Designing a minibinder against UPF0102 protein E7326_03090

The target is UPF0102 protein E7326_03090 from Clostridia. Its binding site combines a largely hydrophobic helix face, flanked by arginines, with neighbouring strands and loops.

Target sequence: MSGSDIVRVGLLGEMIALAALRRKGMKLVCRRYRGGSGEIDLVMQDGKTLVFTEVKYRPMGRVGDGLHAVMQDKRRRLRSAAAHYLAAHPGQLADVRFDCVEVTRAGIRHVKNAF

Starting binder, 69 residues: MSEEEKAKERFARRVIDGLAYLLELGGDKEEVKEMFEEALKEAGIDPKPYEKELKKEIKKVLKKRKKKR

Here is the predicted structure of the unmutated complex.
Amino acid sequence: MSGSDIVRVGLLGEMIALAALRRKGMKLVCRRYRGGSGEIDLVMQDGKTLVFTEVKYRPMGRVGDGLHAVMQDKRRRLRSAAAHYLAAHPGQLADVRFDCVEVTRAGIRHVKNAF
Amino acid sequence: MSEEEKAKERFARRVIDGLAYLLELGGDKEEVKEMFEEALKEAGIDPKPYEKELKKEIKKVLKKRKKKR
Repeated sequence: MSGSDIVRVGLLGEMIALAALRRKGMKLVCRRYRGGSGEIDLVMQDGKTLVFTEVKYRPMGRVGDGLHAVMQDKRRRLRSAAAHYLAAHPGQLADVRFDCVEVTRAGIRHVKNAF
Repeated sequence: MSEEEKAKERFARRVIDGLAYLLELGGDKEEVKEMFEEALKEAGIDPKPYEKELKKEIKKVLKKRKKKR
């Protein structure tokens, strides 16, 4: 698998997750936000809640394989990027939430407050 | 239809949905076709039974993009 194929696979996972979240009524704010010490795959709006979303794409894996490895470092980096986002958008008066969307061959698992 | 065949069909539809949205955002039609084939093959699914539905969805999305411009 070339480096181009790896990038395209990551993009596909994000688009599958995004399509599913939009069907739930969430709206995309931005993709691939980078700030602080980390990055956020999807920043979504769920009503009055701003949702910082991590996407896991495991087409050959089963549901749950990717979630067992959530590390303190990754949580810290995600929260650092979220804080940077909020500082860059002053006046955003919203509750915030950190979600995970896992995309596998078996299905899509949307876990609210995963971080 | 078996549970495994139903799961393959549901996965293929999710891939089509994601790729349709990528195309709606300005993605390339030929890249979308390649991504579809690769994604299904990686998941152990023959892409051929779903090619007509993918092509139909691509055509639908490109029509929408043309009208918005």

Each round makes one binder mutation in the parent sequence, the best design so far. All structures and outcomes here are computed predictions, untested by experiment.

Round 1. Leu19, in the binder's first helix, rests against target Leu12. Is Leu19Pro expected to increase affinity?

Prediction: No; a large decrease is expected. No reliable binding pose emerges, probably because proline, lacking a backbone amide hydrogen, disrupts the helix.

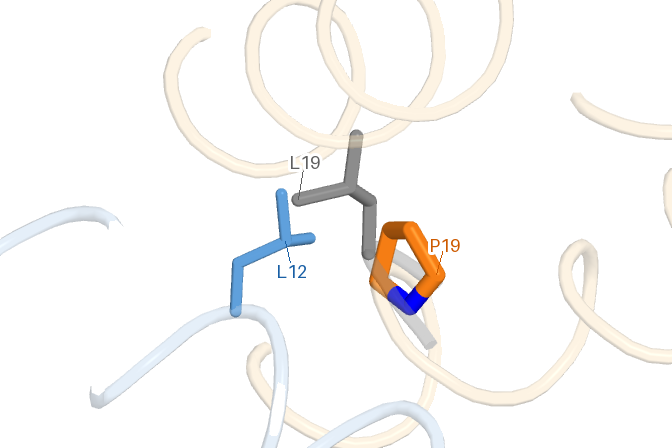
Leu19Pro beside target Leu12, with the old side chain gray, the new one orange and the target residue blue. Only one of the repeated predictions is pictured each time, with dashes for its possible hydrogen bonds; only those that persist from model to model count as bonds in the text.

Round 2. Gly18, in the binder's first helix, grazes target Met15, Ile16 and Ala19. Is the Gly18Ala variant predicted to bind more strongly?

Prediction: No, it appears to bind more weakly. The alanine meets target Met15 and Ile16, while binder Tyr21 gains contact with target Met15, and binder Met35 with target Leu11. Despite these additions, the methyl group may crowd the closely fitted helices.

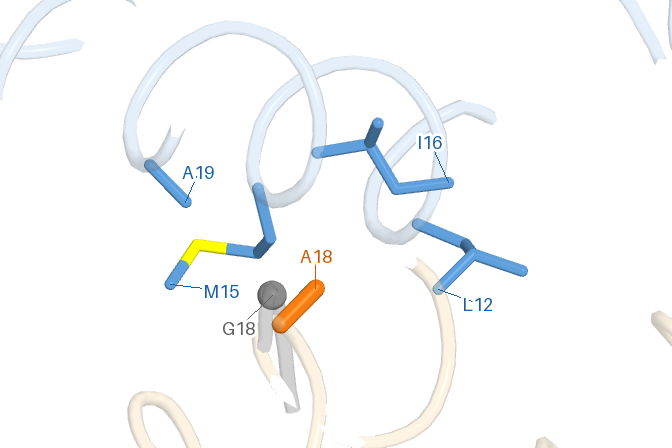
Gly18Ala with target Leu12, Met15, Ile16 and Ala19.

Round 3. At the same lightly contacting position, would Gly18Tyr tighten or loosen the modelled grip?

Prediction: Loosen it greatly. The binder's placement becomes uncertain, suggesting there is no room for a ring where even alanine is unfavorable.

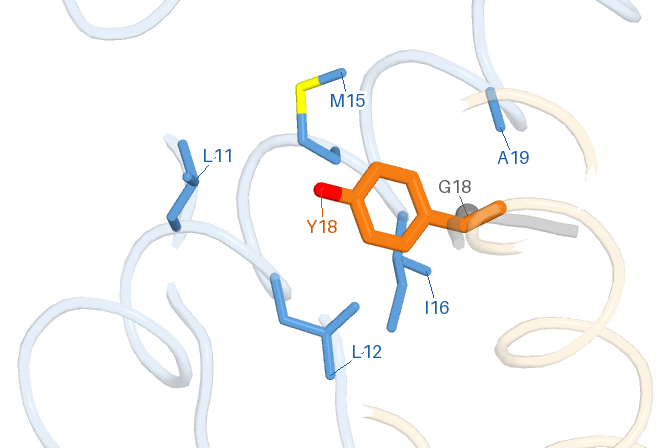
Gly18Tyr with target Leu11, Leu12, Met15, Ile16 and Ala19.

Round 4. Glu42, in the binder's second helix, lies against target Pro59. Is Glu42Ala expected to increase affinity?

Prediction: No; little change is expected. The alanine only brushes target Met60, and binder Ile45 now meets target Arg105. The glutamate's contact seems dispensable, but the mutation is not kept.

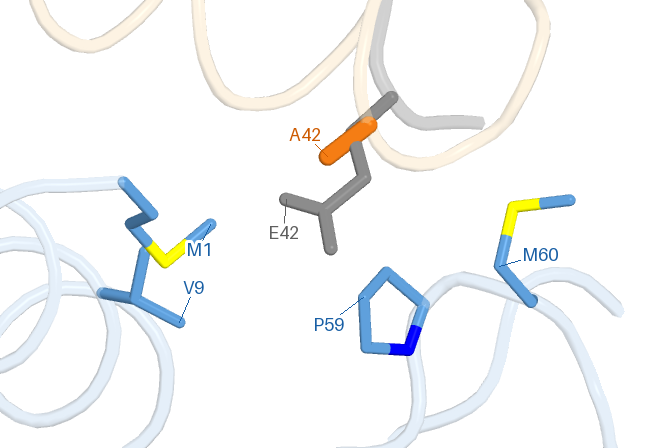
Glu42Ala with target Met1, Val9, Pro59 and Met60.

Round 5. Tyr21, in the binder's first helix, contacts target Leu18 and Arg22, hydrogen bonding to the latter. Is the Tyr21Asp variant predicted to bind more strongly?

Prediction: No, it appears to bind more weakly. The complex is poorly defined. Aspartate may be too short to replace the ring's packing or pair well with the arginine.

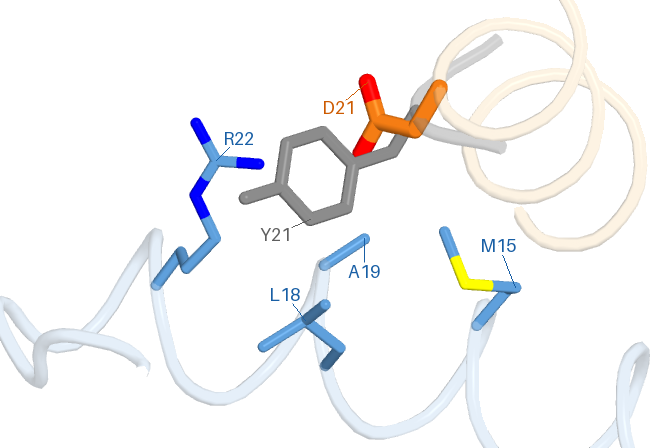
Tyr21Asp with target Met15, Leu18, Ala19 and Arg22.

Round 6. Glu34, in the binder's second helix, forms a salt bridge with target Arg8. Would Glu34Trp tighten or loosen the modelled grip?

Prediction: Loosen it sharply. No dependable pose is found. Lost charge pairing, added bulk or both may be responsible.

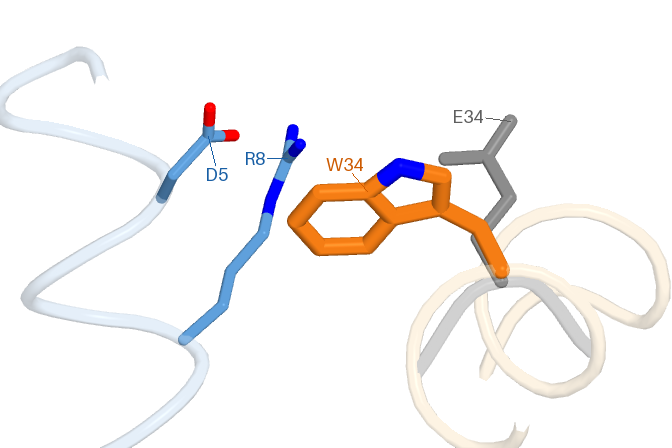
Glu34Trp with target Asp5 and Arg8.

Round 7. Binder Glu42 sits against target Pro59 in the parent sequence. Is Glu42Leu expected to increase affinity?

Prediction: No; a decrease is expected. Leucine touches target Met1, Val9 and Pro59, and binder Ile45 reaches target Arg105. These added contacts do not explain the decline.

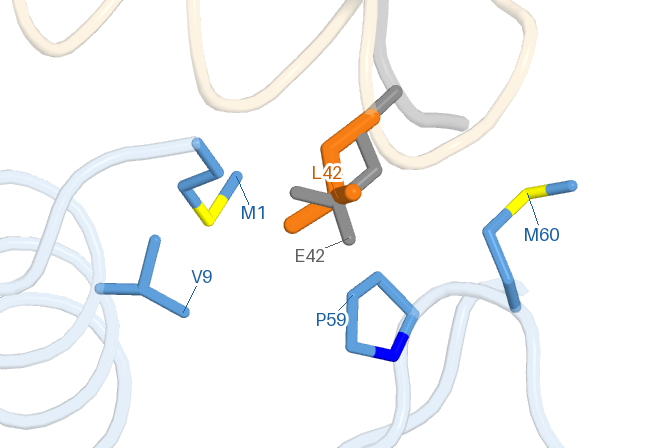
Glu42Leu with target Met1, Val9, Pro59 and Met60.

Round 8. Met35, in the binder's second helix, nestles against target Arg8 and Leu12. Is the Met35Leu variant predicted to bind more strongly?

Prediction: No, it appears to bind more weakly. Its position on the target is unresolved. Leucine is also hydrophobic, but its branched shape may fit less well than flexible methionine.

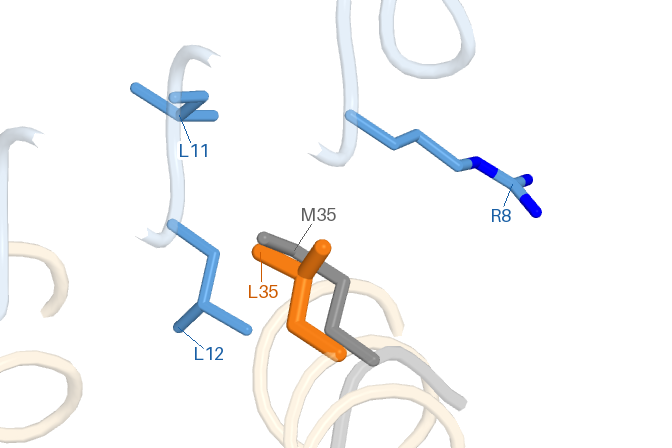
Met35Leu with target Arg8, Leu11 and Leu12.

Round 9. Glu9, in the binder's first helix, makes no lasting target contact. Would Glu9Arg tighten or loosen the modelled grip?

Prediction: Neither, likely. Arginine finds no consistent partner either, which probably explains why reversing the charge matters little. The parent sequence stands.

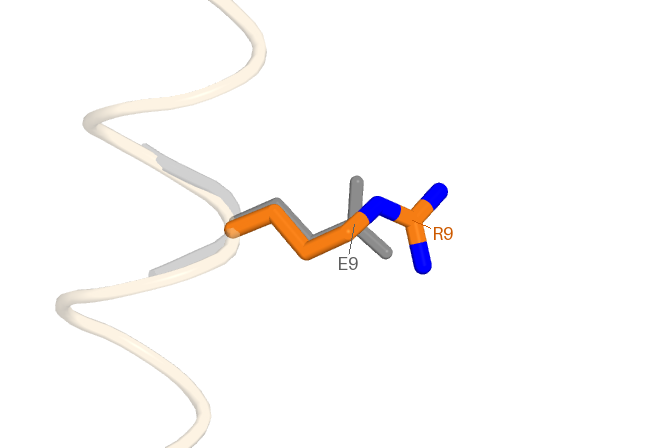
Glu9Arg, with no target residue close enough to draw.

Round 10. Glu31, in the binder's second helix, forms a salt bridge with target Arg8. Is Glu31Trp expected to increase affinity?

Prediction: No; a large decrease is expected. The binder cannot be placed with confidence. As at binder position 34, a bulky neutral ring seems a poor substitute for an acid beside this arginine.

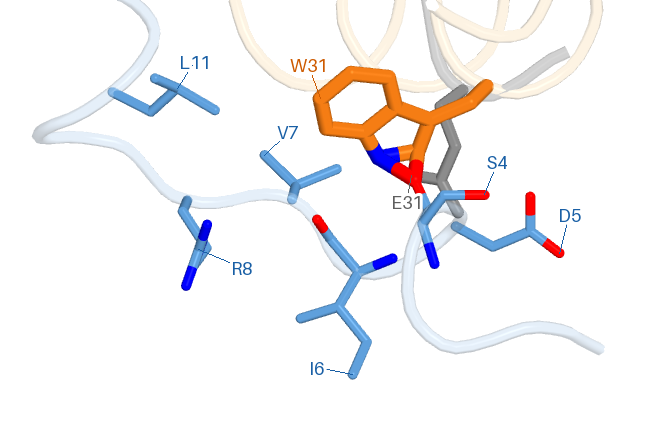
Glu31Trp with target residues including Asp5, Arg8 and Leu11.

Round 11. Phe11, in the binder's first helix, leans on target Thr104 and Arg105. Is the Phe11Thr variant predicted to bind more strongly?

Prediction: No, it appears to bind far more weakly. No convincing complex emerges. Small, beta-branched threonine probably cannot cover the same surface, and it suits helices less well.

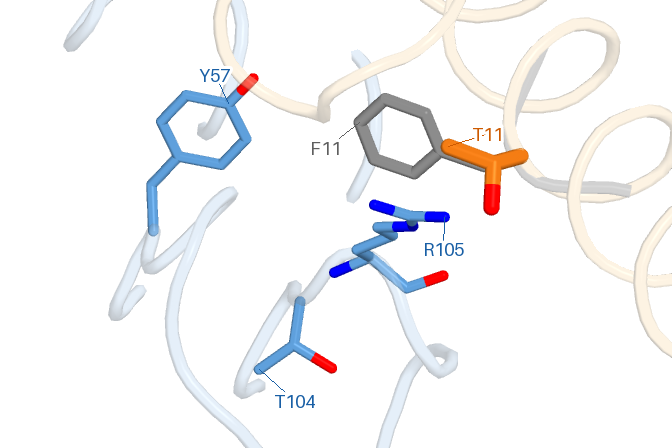
Phe11Thr laid onto the parent's pose, with target Tyr57, Thr104 and Arg105.

Round 12. Binder Met35 contacts target Arg8 and Leu12. Would Met35Gln tighten or loosen the modelled grip?

Prediction: Loosen it. The bound arrangement becomes unclear. Glutamine has a similar length, but its polar amide probably suits this hydrophobic patch poorly.

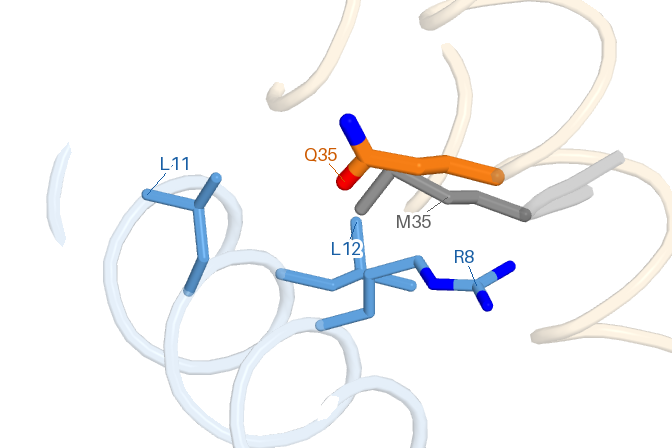
Met35Gln with target Arg8, Leu11 and Leu12.

Round 13. Binder Tyr21 lies against target Leu18 and Arg22, with a hydrogen bond to the arginine. Is Tyr21Glu expected to increase affinity?

Prediction: Yes, a large increase is expected. Glutamate touches target Met15, Leu18, Ala19 and Arg22, forming a salt bridge with the last. Binder Arg14 also hydrogen bonds to the backbone of target Arg105, and binder Ile45 meets that residue. One methylene longer than aspartate, glutamate probably has the reach to pair charges while still packing. This variant becomes the parent sequence.

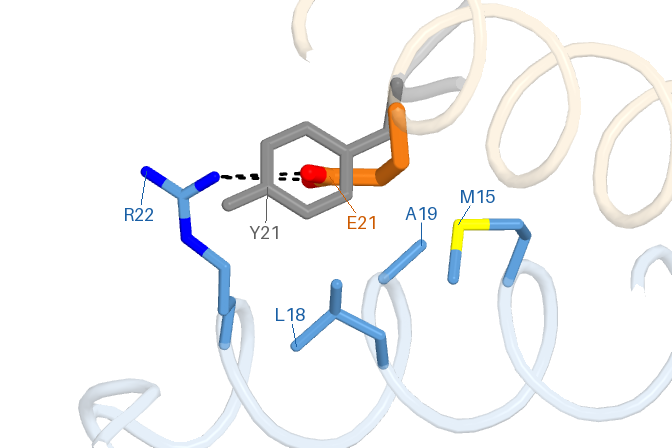
Tyr21Glu with target Met15, Leu18, Ala19 and Arg22.

Round 14. Leu25, in the binder's first helix, touches target Met15. Is the Leu25Met variant predicted to bind more strongly than the new parent?

Prediction: No, it appears comparable. Methionine keeps that contact and reaches target Arg31, but binder Arg14 and Ile45 lose their links to target Arg105. The changes may offset each other, and leucine stays.

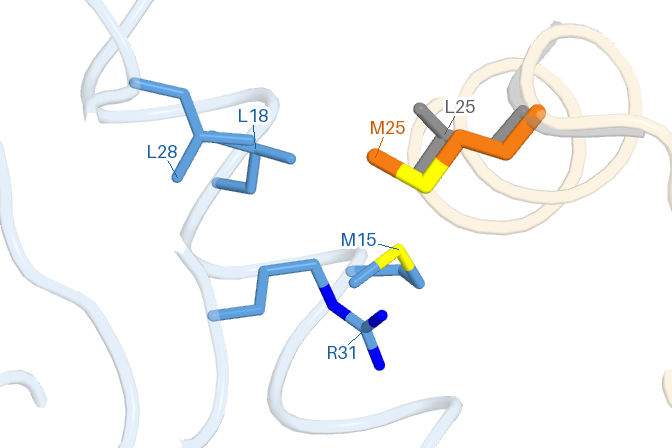
Leu25Met with target Met15, Leu18, Leu28 and Arg31.

Round 15. Binder Met35 still rests on target Arg8 and Leu12. Would Met35Phe tighten or loosen the modelled grip?

Prediction: Loosen it. The ring keeps both contacts and adds target Leu11, but binder Glu34 loses its salt bridge to target Arg8, and binder Ile45 leaves target Arg105. Its rigid bulk may disturb the surrounding fit.

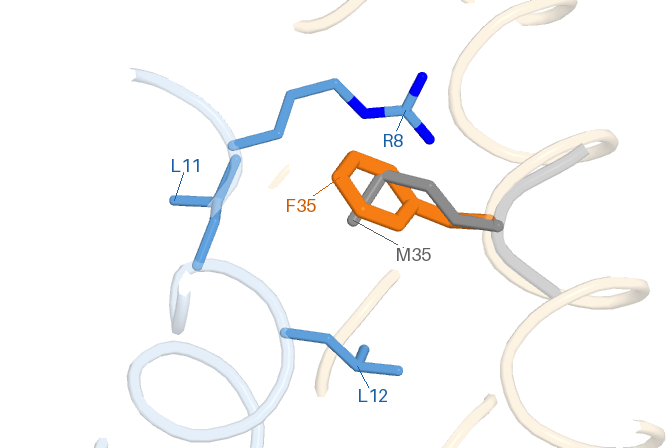
Met35Phe with target Arg8, Leu11 and Leu12.

Round 16. Ala43, in the binder's second helix, hydrogen bonds through its backbone to target Arg105. Is Ala43Ser expected to increase affinity?

Prediction: No; little change is expected. Serine preserves the bond, presumably because it needs only the backbone, although binder Phe11 loses contact with target Thr104. Alanine stays.

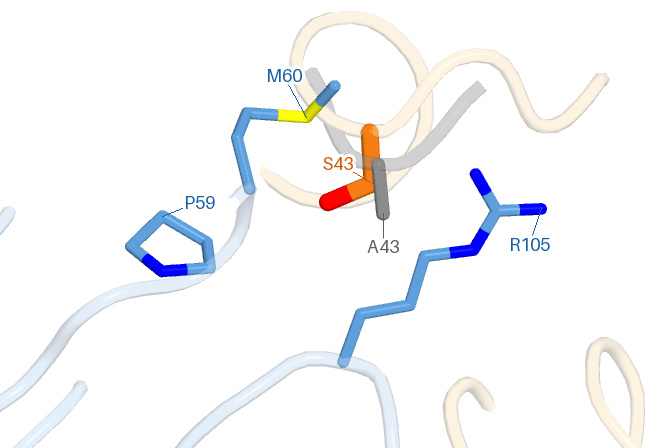
Ala43Ser with target Pro59, Met60 and Arg105.

Round 17. Ala39, in the binder's second helix, makes glancing contact with target Leu12 and Tyr57. Is the Ala39Gly variant predicted to bind more strongly?

Prediction: Yes, it appears to bind more strongly. Glycine skims the same residues, binder Leu25 gains contact with target Leu28, and binder Arg14 loses its hydrogen bond to target Arg105. The contacts offer no clear explanation, though removing the methyl may let the binder settle differently. The mutation is kept.

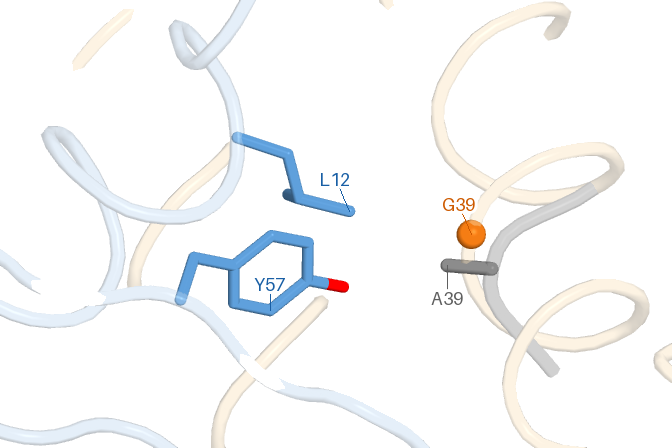
Ala39Gly with target Leu12 and Tyr57.

The best design overall carries Tyr21Glu and Ala39Gly and is predicted to bind far more strongly than the starting binder, with a well-defined interface.

Final sequence: MSEEEKAKERFARRVIDGLAELLELGGDKEEVKEMFEEGLKEAGIDPKPYEKELKKEIKKVLKKRKKKR

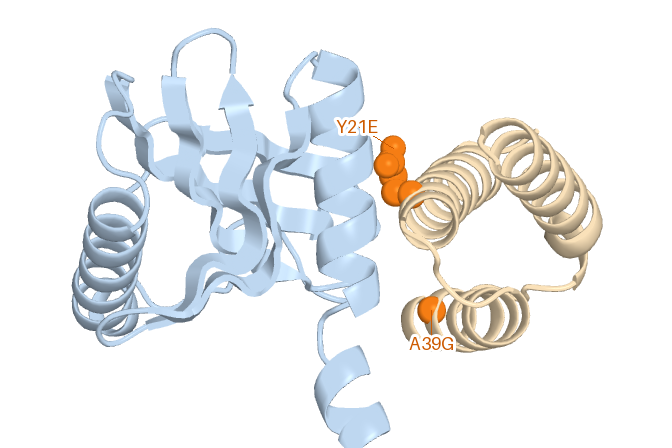
The final complex, with the target pale blue, the binder pale orange and the Tyr21Glu and Ala39Gly sites as orange spheres.

The predictions favor a hydrophobic centre bordered by acids that reach the target's arginines. Binder Val15, Leu19, Leu22 and Met35 cover target Leu11, Leu12 and Met15, with methionine preferred at 35 over leucine, glutamine and phenylalanine. Binder Phe11 supplies a broad ring against target Thr104 and Arg105. Binder Glu21 pairs with target Arg22, and binder Glu31, Glu34 and Glu38 with target Arg8. Binder Asp17 pairs with target Arg23, although its importance, like that of binder Val15, Leu22 and Glu38, is inferred from contacts alone.

The predictions also favor glycine at binder positions 18 and 39. They disfavor proline at 19, threonine at 11, the shorter acid at 21, tryptophan at 31 or 34, and leucine at 42. Reach and fit seem to matter more to this target than simply adding contacts.